# Reading side-chain changes in a minibinder for a diguanylate cyclase

The target is a bacterial protein annotated as a diguanylate cyclase, and the sequence here may cover just one domain. Its binding site consists of two helical stretches and an adjoining loop, facing a helical minibinder of 70 residues.

Target sequence: MKVAFTSRGNSLDSEFDQVFGRAMYFIVYDTETNESETLENMAGVESAHGAGISAAKKIVDAKVEALVTGNCGPNAFNVLSGNGIKIYISNSKTVREALEEFKEGKLQTSNSPTKGGHWR

Starting binder: SQRERYERAYEKYRPRFERLMAKYKAEGLTFDQRFDRLARAVDEEPEGQEEMAMAFAMFYKIEAEAYYNQ

Backbone model:
């Protein structure tokens, strides 16, 4: 399965980004091949409005089954959930740590948007 | 059901989204740029924002499938 992680950098050893819509990168990891690829979100980071929805669009395009992030605003949540993407919440420091938590089944799914965020 | 909520939202907002997308296309925006602009419109909506985001989810899924897989 493919899983996306919000990241401040372009690798699994990068700092995990707690904020979904303004994360500069998404790391997409394939749990069957153990390969990863990096998606850039820099244009979305610079937007005044709509960053969460535009980021959700990129995740939908990546054809992932799951997203691991720190928080997710209501608009992004509805776009992701409407496309069948499960949202997991992590407070890890690195993407690799969040990935290991996900593989071990330690992360909780979110069934509702998180309160207060940087989403617009 | 949840699926029915998304379908109702989609039908409610589809005419507005189609008009906005046509406007953005006339402004010379690319497919991706048009949807970034539509995302801003949804985020700026003062009322019914949840329904618009649900409609956006379904609208984008349908339009992107038609655009990239045709």
């Amino acid at each position: 399965m493919k899983v996306a992680f919000t990241s401040r950098g372009n690798s699994l050893d990068s700092e995990f980004d707690q904020v979904f819509g303004r994360a500069m990168y998404f790391i997409v990891y394939d749990t069957e091949t153990n390969e990863s690829e990096t998606l850039e979100n820099m244009a979305g980071v610079e937007s005044a409005h709509g960053a969460g929805i535009s980021a959700a669009k990129k995740i939908v395009d990546a054809k992932v089954e799951a997203l691991v992030t720190g928080n997710c605003g209501p608009n992004a949540f509805n776009v992701l959930s409407g496309n069948g993407i499960k949202i997991y919440i992590s407070n890890s420091k690195t993407v690799r740590e969040a990935l290991e938590e996900f593989k071990e089944g330690k992360l909780q799914t979110s069934n509702s948007p998180t309160k207060g965020g940087h989403w617009r | 059901s949840q699926r029915e909520r998304y379908e109702r939202a989609y039908e409610k907002y589809r005419p507005r989204f189609e008009r906005l997308m046509a406007k953005y296309k006339a402004e010379g925006l690319t497919f991706d740029q048009r949807f970034d602009r539509l995302a801003r419109a949804v985020d700026e909506e003062p009322e019914g924002q949840e329904e618009m985001a649900m409609a956006f989810a379904m609208f984008y899924k349908i339009e992107a499938e038609a655009y990239y897989n045709q």

One side of the site runs from the target's His49 to Asp61, the other from Pro74 to Asn83. All structures and outcomes below are computed from models of the interface, not measured. Mutations are always in the binder. Each variant is built on the running best and replaces it only by outranking it.

## 1. Ala57Asp

Ala57, in the binder's third helix, rests against target Val79, and its backbone hydrogen-bonds to target Asn83. With aspartate, the variant is a far poorer predicted binder. No reliable bound arrangement emerges, probably because a charge pressed against valine sheds water without finding a partner.

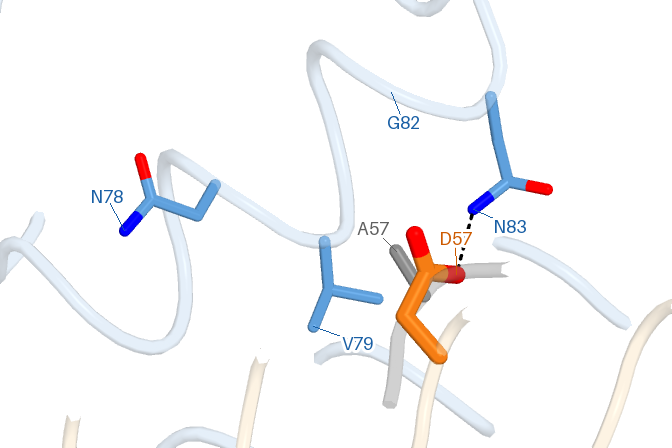
Ala57Asp near target Val79 and Asn83, with the old side chain gray, the new one orange and target residues blue. In every panel, a dashed line is a polar contact in that particular model; the text goes by what most predictions agree on, which may be fewer bonds.

## 2. Phe56Met

The neighboring Phe56 spans target Ile53 and Val79. Methionine here is strongly disfavored by the calculation, and the binder's placement becomes uncertain. Although also hydrophobic, a flexible chain may bridge these residues less well than a broad, rigid ring.

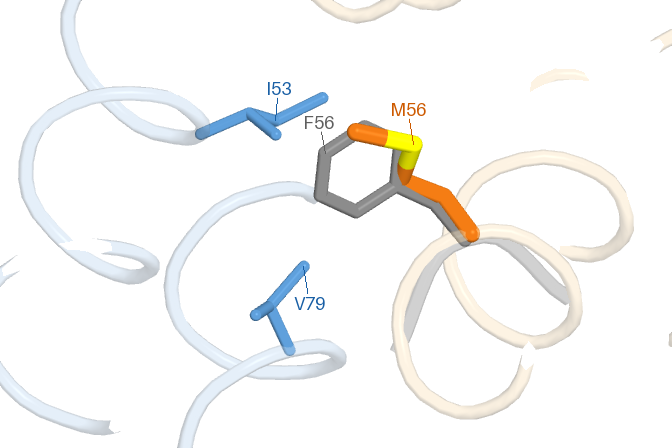
Phe56Met with target Ile53 and Val79.

## 3. Phe35Arg and Glu50Leu

Phe35, in the second helix, lies against target Lys57, while Glu50, in the third, grazes target Asn78. Together the mutations rank far worse, leaving no dependable model of the complex. Arginine might repel the lysine, but the two effects cannot be separated.

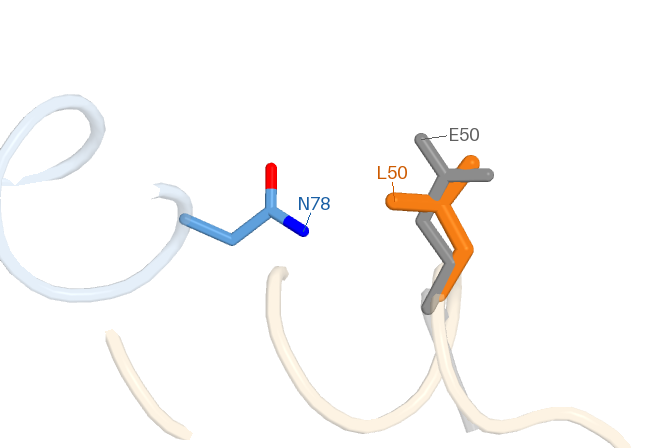
Glu50Leu near target Asn78, with the variant laid onto the earlier design's pose.

## 4. Phe35Leu

Now Phe35 alone changes, giving up its ring beside target Lys57. The modelled interaction gets weaker. Leucine still meets the lysine, but the binder's Asp36 and Asp43 lose hydrogen bonds to target Ser54 and Gly50, respectively. An aromatic face may support the long lysine side chain better.

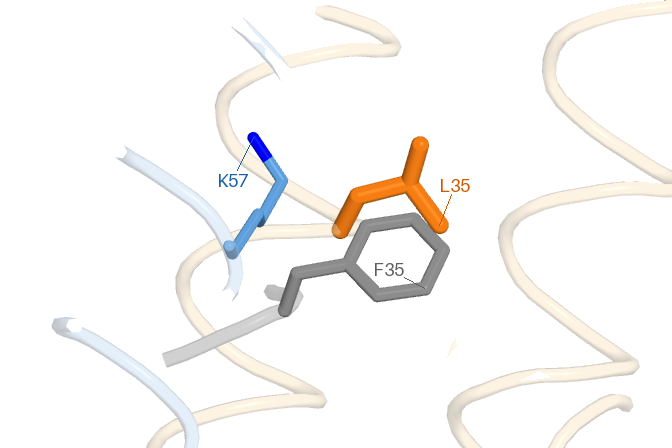
Phe35Leu beside target Lys57.

## 5. Glu50Asp

This mutation shortens Glu50, which only brushes target Asn78. It is predicted to be neutral. Aspartate keeps the charge and makes faint contact with target Pro74 and Asn78, so length seems to matter little.

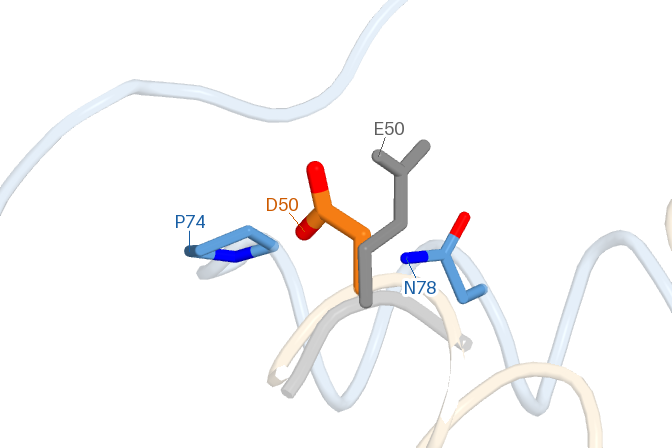
Glu50Asp near target Pro74 and Asn78.

## 6. Tyr6Ile

From the first helix, Tyr6 covers target Gly82 and hydrogen-bonds to the backbone of that residue and target Asn78. The isoleucine variant ranks worse. It makes no consistent contact from this position, and the binder shifts. Isoleucine presumably lacks both the reach and the hydroxyl needed to engage the backbone.

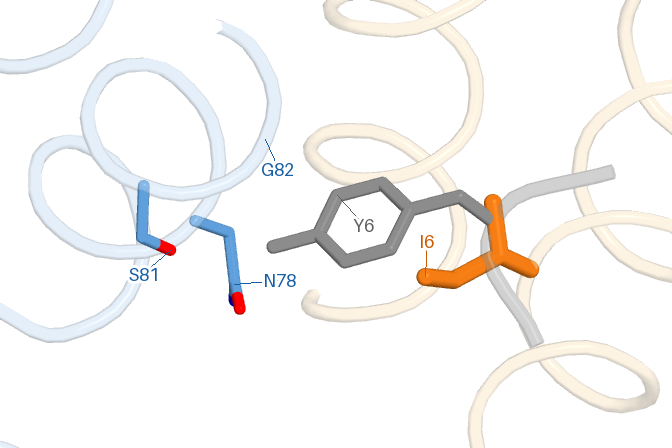
Tyr6Ile with target Asn78, Ser81 and Gly82.

## 7. Ala39Phe

Ala39, in the second helix, sits against target Ile53. Phenylalanine is predicted to be highly deleterious. The model no longer places the binder with confidence, suggesting that the helices approach too closely for a ring.

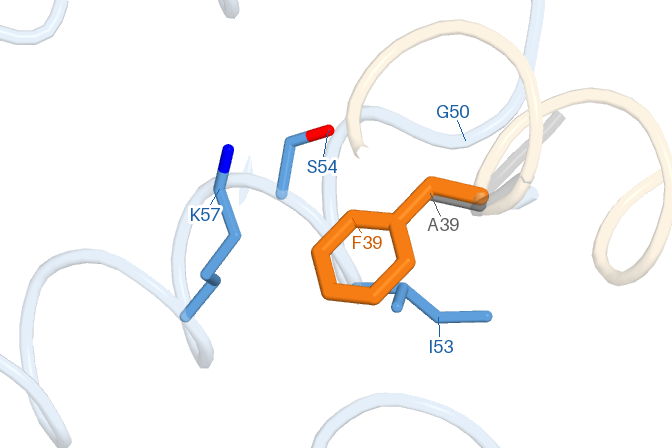
Ala39Phe near target Ile53, Ser54 and Lys57, with the variant laid onto the earlier design's pose.

## 8. Gln2Arg and Glu44Arg

Gln2, in the first helix, has no lasting target contact, and Glu44, in the second, leans on target His49. This variant is a better predicted binder and becomes the running best, carrying both arginines forward.

Arg2 hydrogen-bonds to target Ser81, while Arg44 only skims His49. The binder's Asp43 trades a hydrogen bond to the target backbone at Gly50 for one at Gly52. Arginine's reach may help at position 2, but neither mutation can be credited alone.

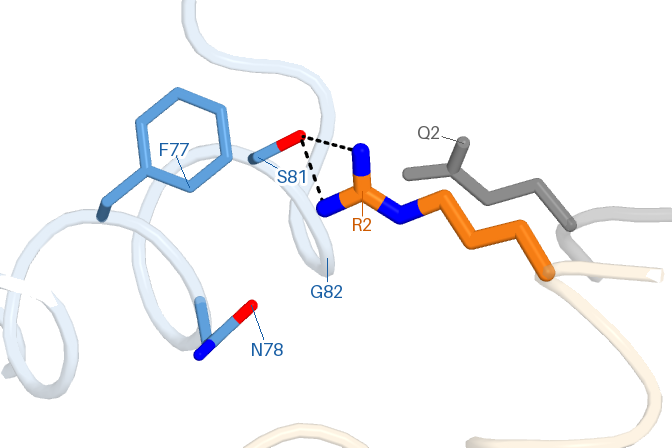
Gln2Arg with target Asn78, Ser81 and Gly82.

## 9. Tyr60Phe

Tyr60, in the third helix, lies along target Lys57 and Asp61 and hydrogen-bonds to the latter. Without its hydroxyl, the modelled interaction gets much weaker. Phenylalanine touches target Lys57 and Val60 but loses Asp61. Since only an oxygen is removed, that hydrogen bond is the likely explanation.

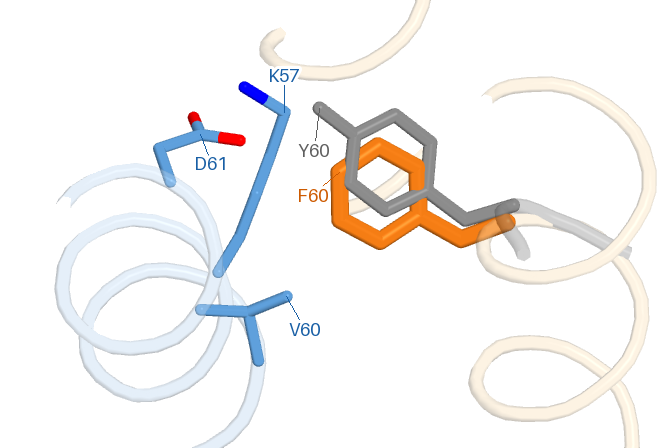
Tyr60Phe with target Lys57, Val60 and Asp61.

## 10. Ala53Phe

The binder's Ala53, also in the third helix, fits against target Ile53 and Asn75. The calculation heavily disfavors phenylalanine and finds no convincing complex. As at position 39, bulk probably holds the surfaces apart.

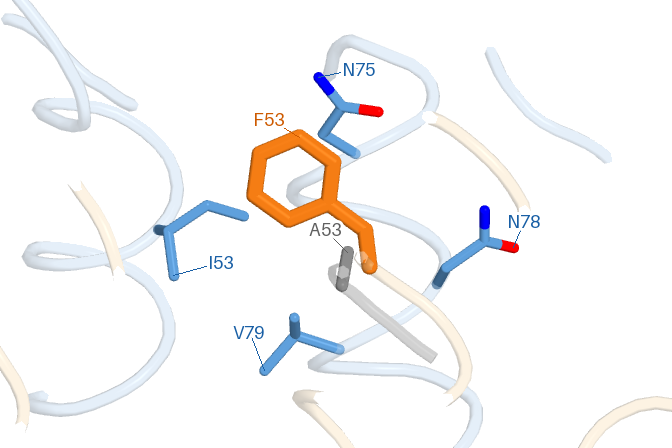
Ala53Phe among target Ile53, Asn75, Asn78 and Val79.

## 11. Ala64Arg

Farther along that helix, Ala64 makes no regular contact with the target. Arginine is predicted to be beneficial and joins the running best. It hydrogen-bonds to target Asn83, as the backbone of the binder's Ala57 does once again. A long donor apparently reaches a polar partner that alanine cannot.

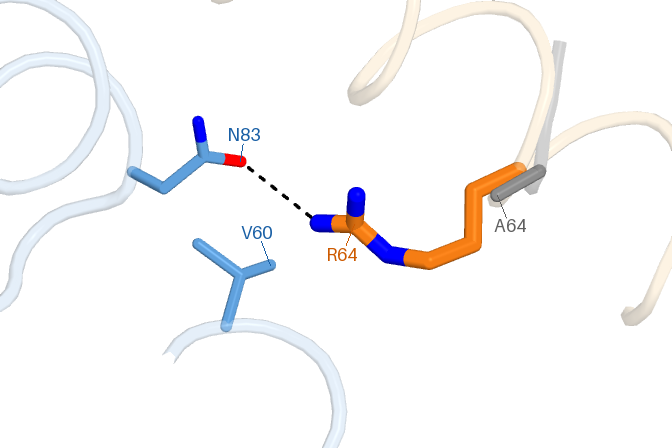
Ala64Arg with target Val60 and Asn83.

## 12. Arg40Glu

This mutation reverses the charge of Arg40, a second-helix residue in marginal contact with target Ser54. The variant ranks much worse. Glu40 meets target His49 and other contacts appear, but the binder loses the hydrogen bonds from Arg2 to target Ser81 and Asp43 to target Gly52. Another acid among the binder's Asp36 and Asp43 may unsettle this region.

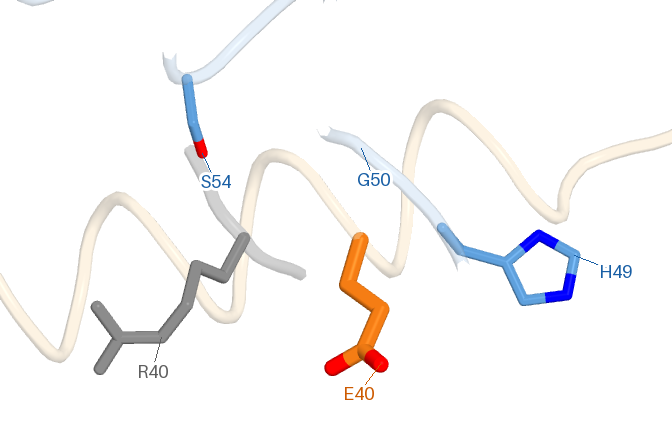
Arg40Glu near target His49, Gly50 and Ser54.

## 13. Glu50Met

In the running best, Glu50 rests on target Pro74. Methionine gives a poorer predicted binder. It touches the same proline, so the contacts do not explain the drop. Given the tolerance for aspartate, this position may prefer an acidic or polar group.

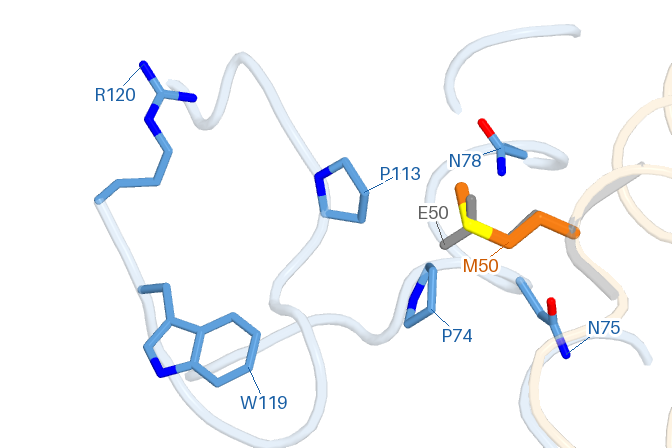
Glu50Met near target Pro74, Asn75 and Asn78.

## 14. Gln49Met

Gln49, in the loop before the binder's third helix, has only glancing contact with target Asn75. The ranking is essentially unchanged with methionine. Its contact is equally faint, as suits a peripheral position.

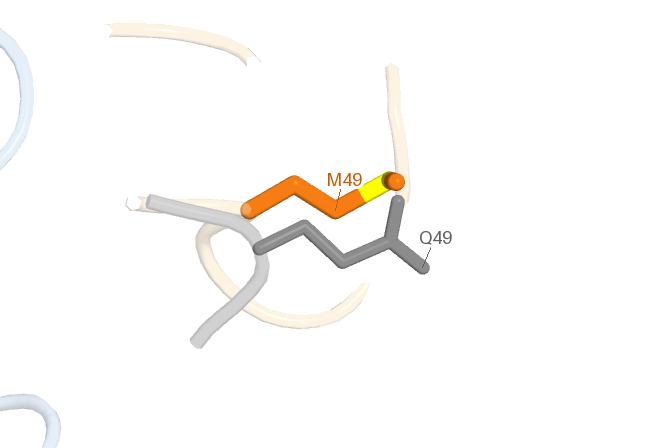
Gln49Met, with no target residue close enough to be drawn.

## 15. Arg44Asn

Arg44 now lies against target His49. With asparagine, the modelled interaction stays about the same, so arginine is retained. Asn44 keeps the histidine contact, and new hydrogen bonds from the binder's Gln49 and Glu50 backbone to target Asn75 bring no net gain. A positive charge seems unnecessary at position 44.

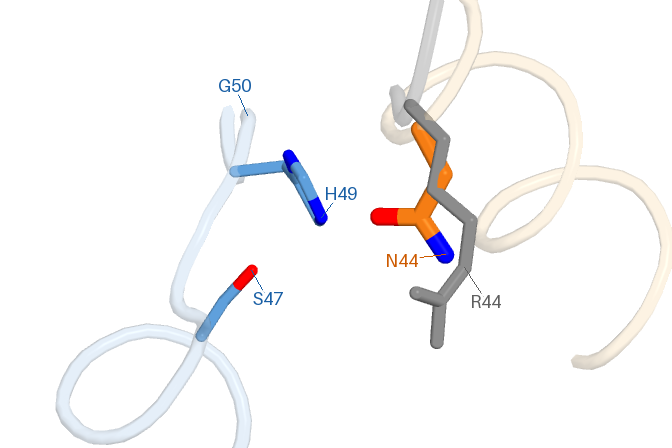
Arg44Asn near target Ser47, His49 and Gly50.

## 16. Ala57Thr and Arg64Gln

Ala57 touches target Val79, and both its backbone and Arg64 hydrogen-bond to target Asn83. The double mutation is disfavored by the calculation. Thr57 contacts target Val79 and Gly82, Gln64 just reaches target Asp61, and the bonds to Asn83 disappear. The binder's Phe56 also leaves Val79. Crowding by threonine, glutamine's shorter reach, or both could be responsible.

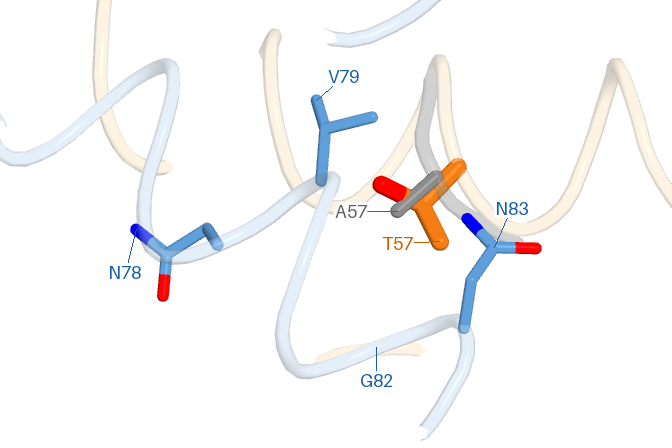
Ala57Thr with target Val79, Gly82 and Asn83.

## 17. Val42Leu

Val42, in the second helix, adjoins target Ile53. With leucine the modelled interaction gets stronger, and this variant becomes the running best. Leu42 keeps the contact and the binder's Ala53 regains its own with Ile53, although Arg2 lets go of target Ser81. The extra carbon plausibly fills space around the isoleucine, and leucine also suits a helix better than valine.

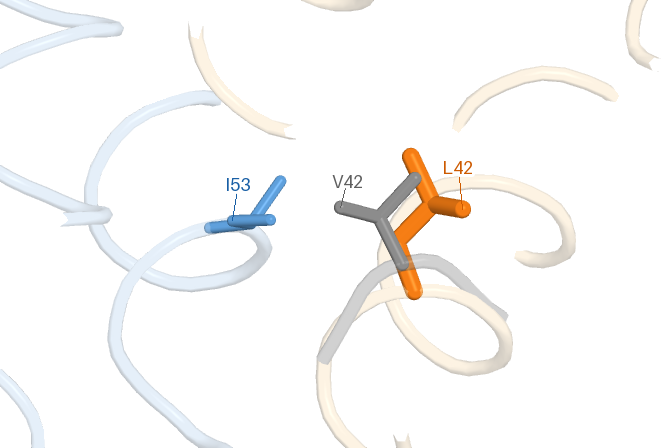
Val42Leu beside target Ile53.

## 18. Asp43Gln and Tyr60Asp

Asp43, in the second helix, nestles against target Gly50 and Ala51 and hydrogen-bonds to the backbone from Gly52 to Ser54, as well as the serine side chain. Tyr60 contacts target Lys57 and Val60 and bonds to Asp61. The variant is a much poorer predicted binder, with no trustworthy bound structure.

Glutamine removes a charge suited to backbone NH groups, while Asp60 would put an acid near target Asp61. Either could account for the result.

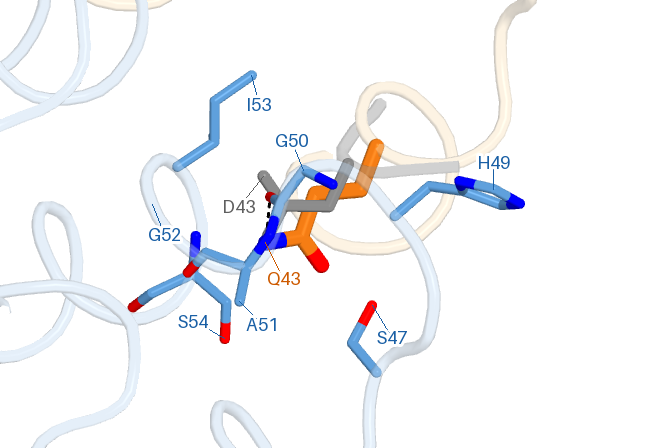
Asp43Gln with the target stretch from His49 to Ser54.

## 19. Ala57Phe

Here Ala57, still against target Val79, gives way to a ring. The mutation is predicted to be severely deleterious. Phe57 contacts target Ala56, Lys57, Val60 and Val79, but the binder shifts: Tyr6 loses its hold on target Gly82, and Arg2 its hydrogen bond to target Asn78. The ring seems to find room only by displacing the binder.

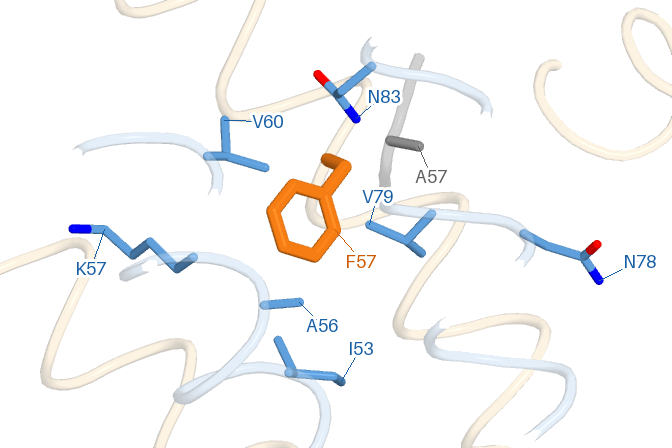
Ala57Phe among target Ala56, Lys57, Val60 and Val79.

## What the predictions favor against this target

The best design overall is variant 17, which combines Gln2Arg, Val42Leu, Glu44Arg and Ala64Arg. It ranks far better than the start, and its interface is predicted with confidence.

Final binder: SRRERYERAYEKYRPRFERLMAKYKAEGLTFDQRFDRLARALDREPEGQEEMAMAFAMFYKIEREAYYNQ

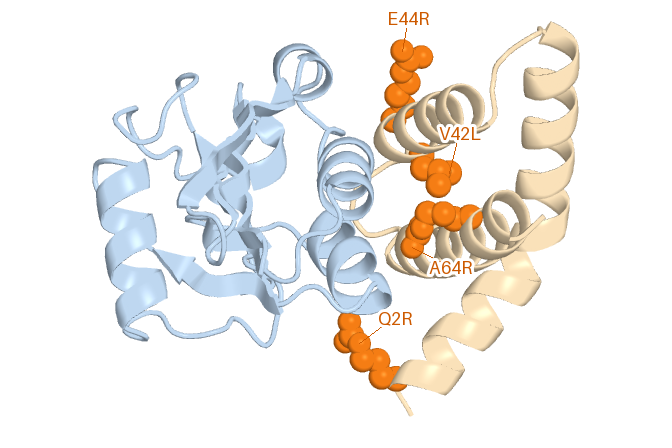
The final complex, with the target pale blue, the binder pale orange and side chains that differ from the start as orange spheres.

The predictions favor a close hydrophobic fit around target Ile53 and Val79: phenylalanine at binder position 56, leucine at 42, and small alanines at 39, 53 and 57. Beside target Lys57, they prefer phenylalanine at 35, with the binder's Asp32 and Asp36 forming salt bridges, though those acids are not varied here.

Around this core, the models favor well-placed hydrogen bonds. The binder's Tyr60 reaches target Asp61, Tyr6 the backbone at target Asn78 and Gly82, and Arg64 target Asn83. The binder's Asp43 engages the backbone around target Gly52, and Arg2 bonds to target Asn78, although neither is tested alone. Binder positions 44 and 49 appear more tolerant, and 50 accepts either acid.

The changes to avoid, by these predictions, are rings in place of the close-fitting alanines, an acid at 40 or 57, methionine at 50 or 56, leucine at 35, and the loss of either interface tyrosine.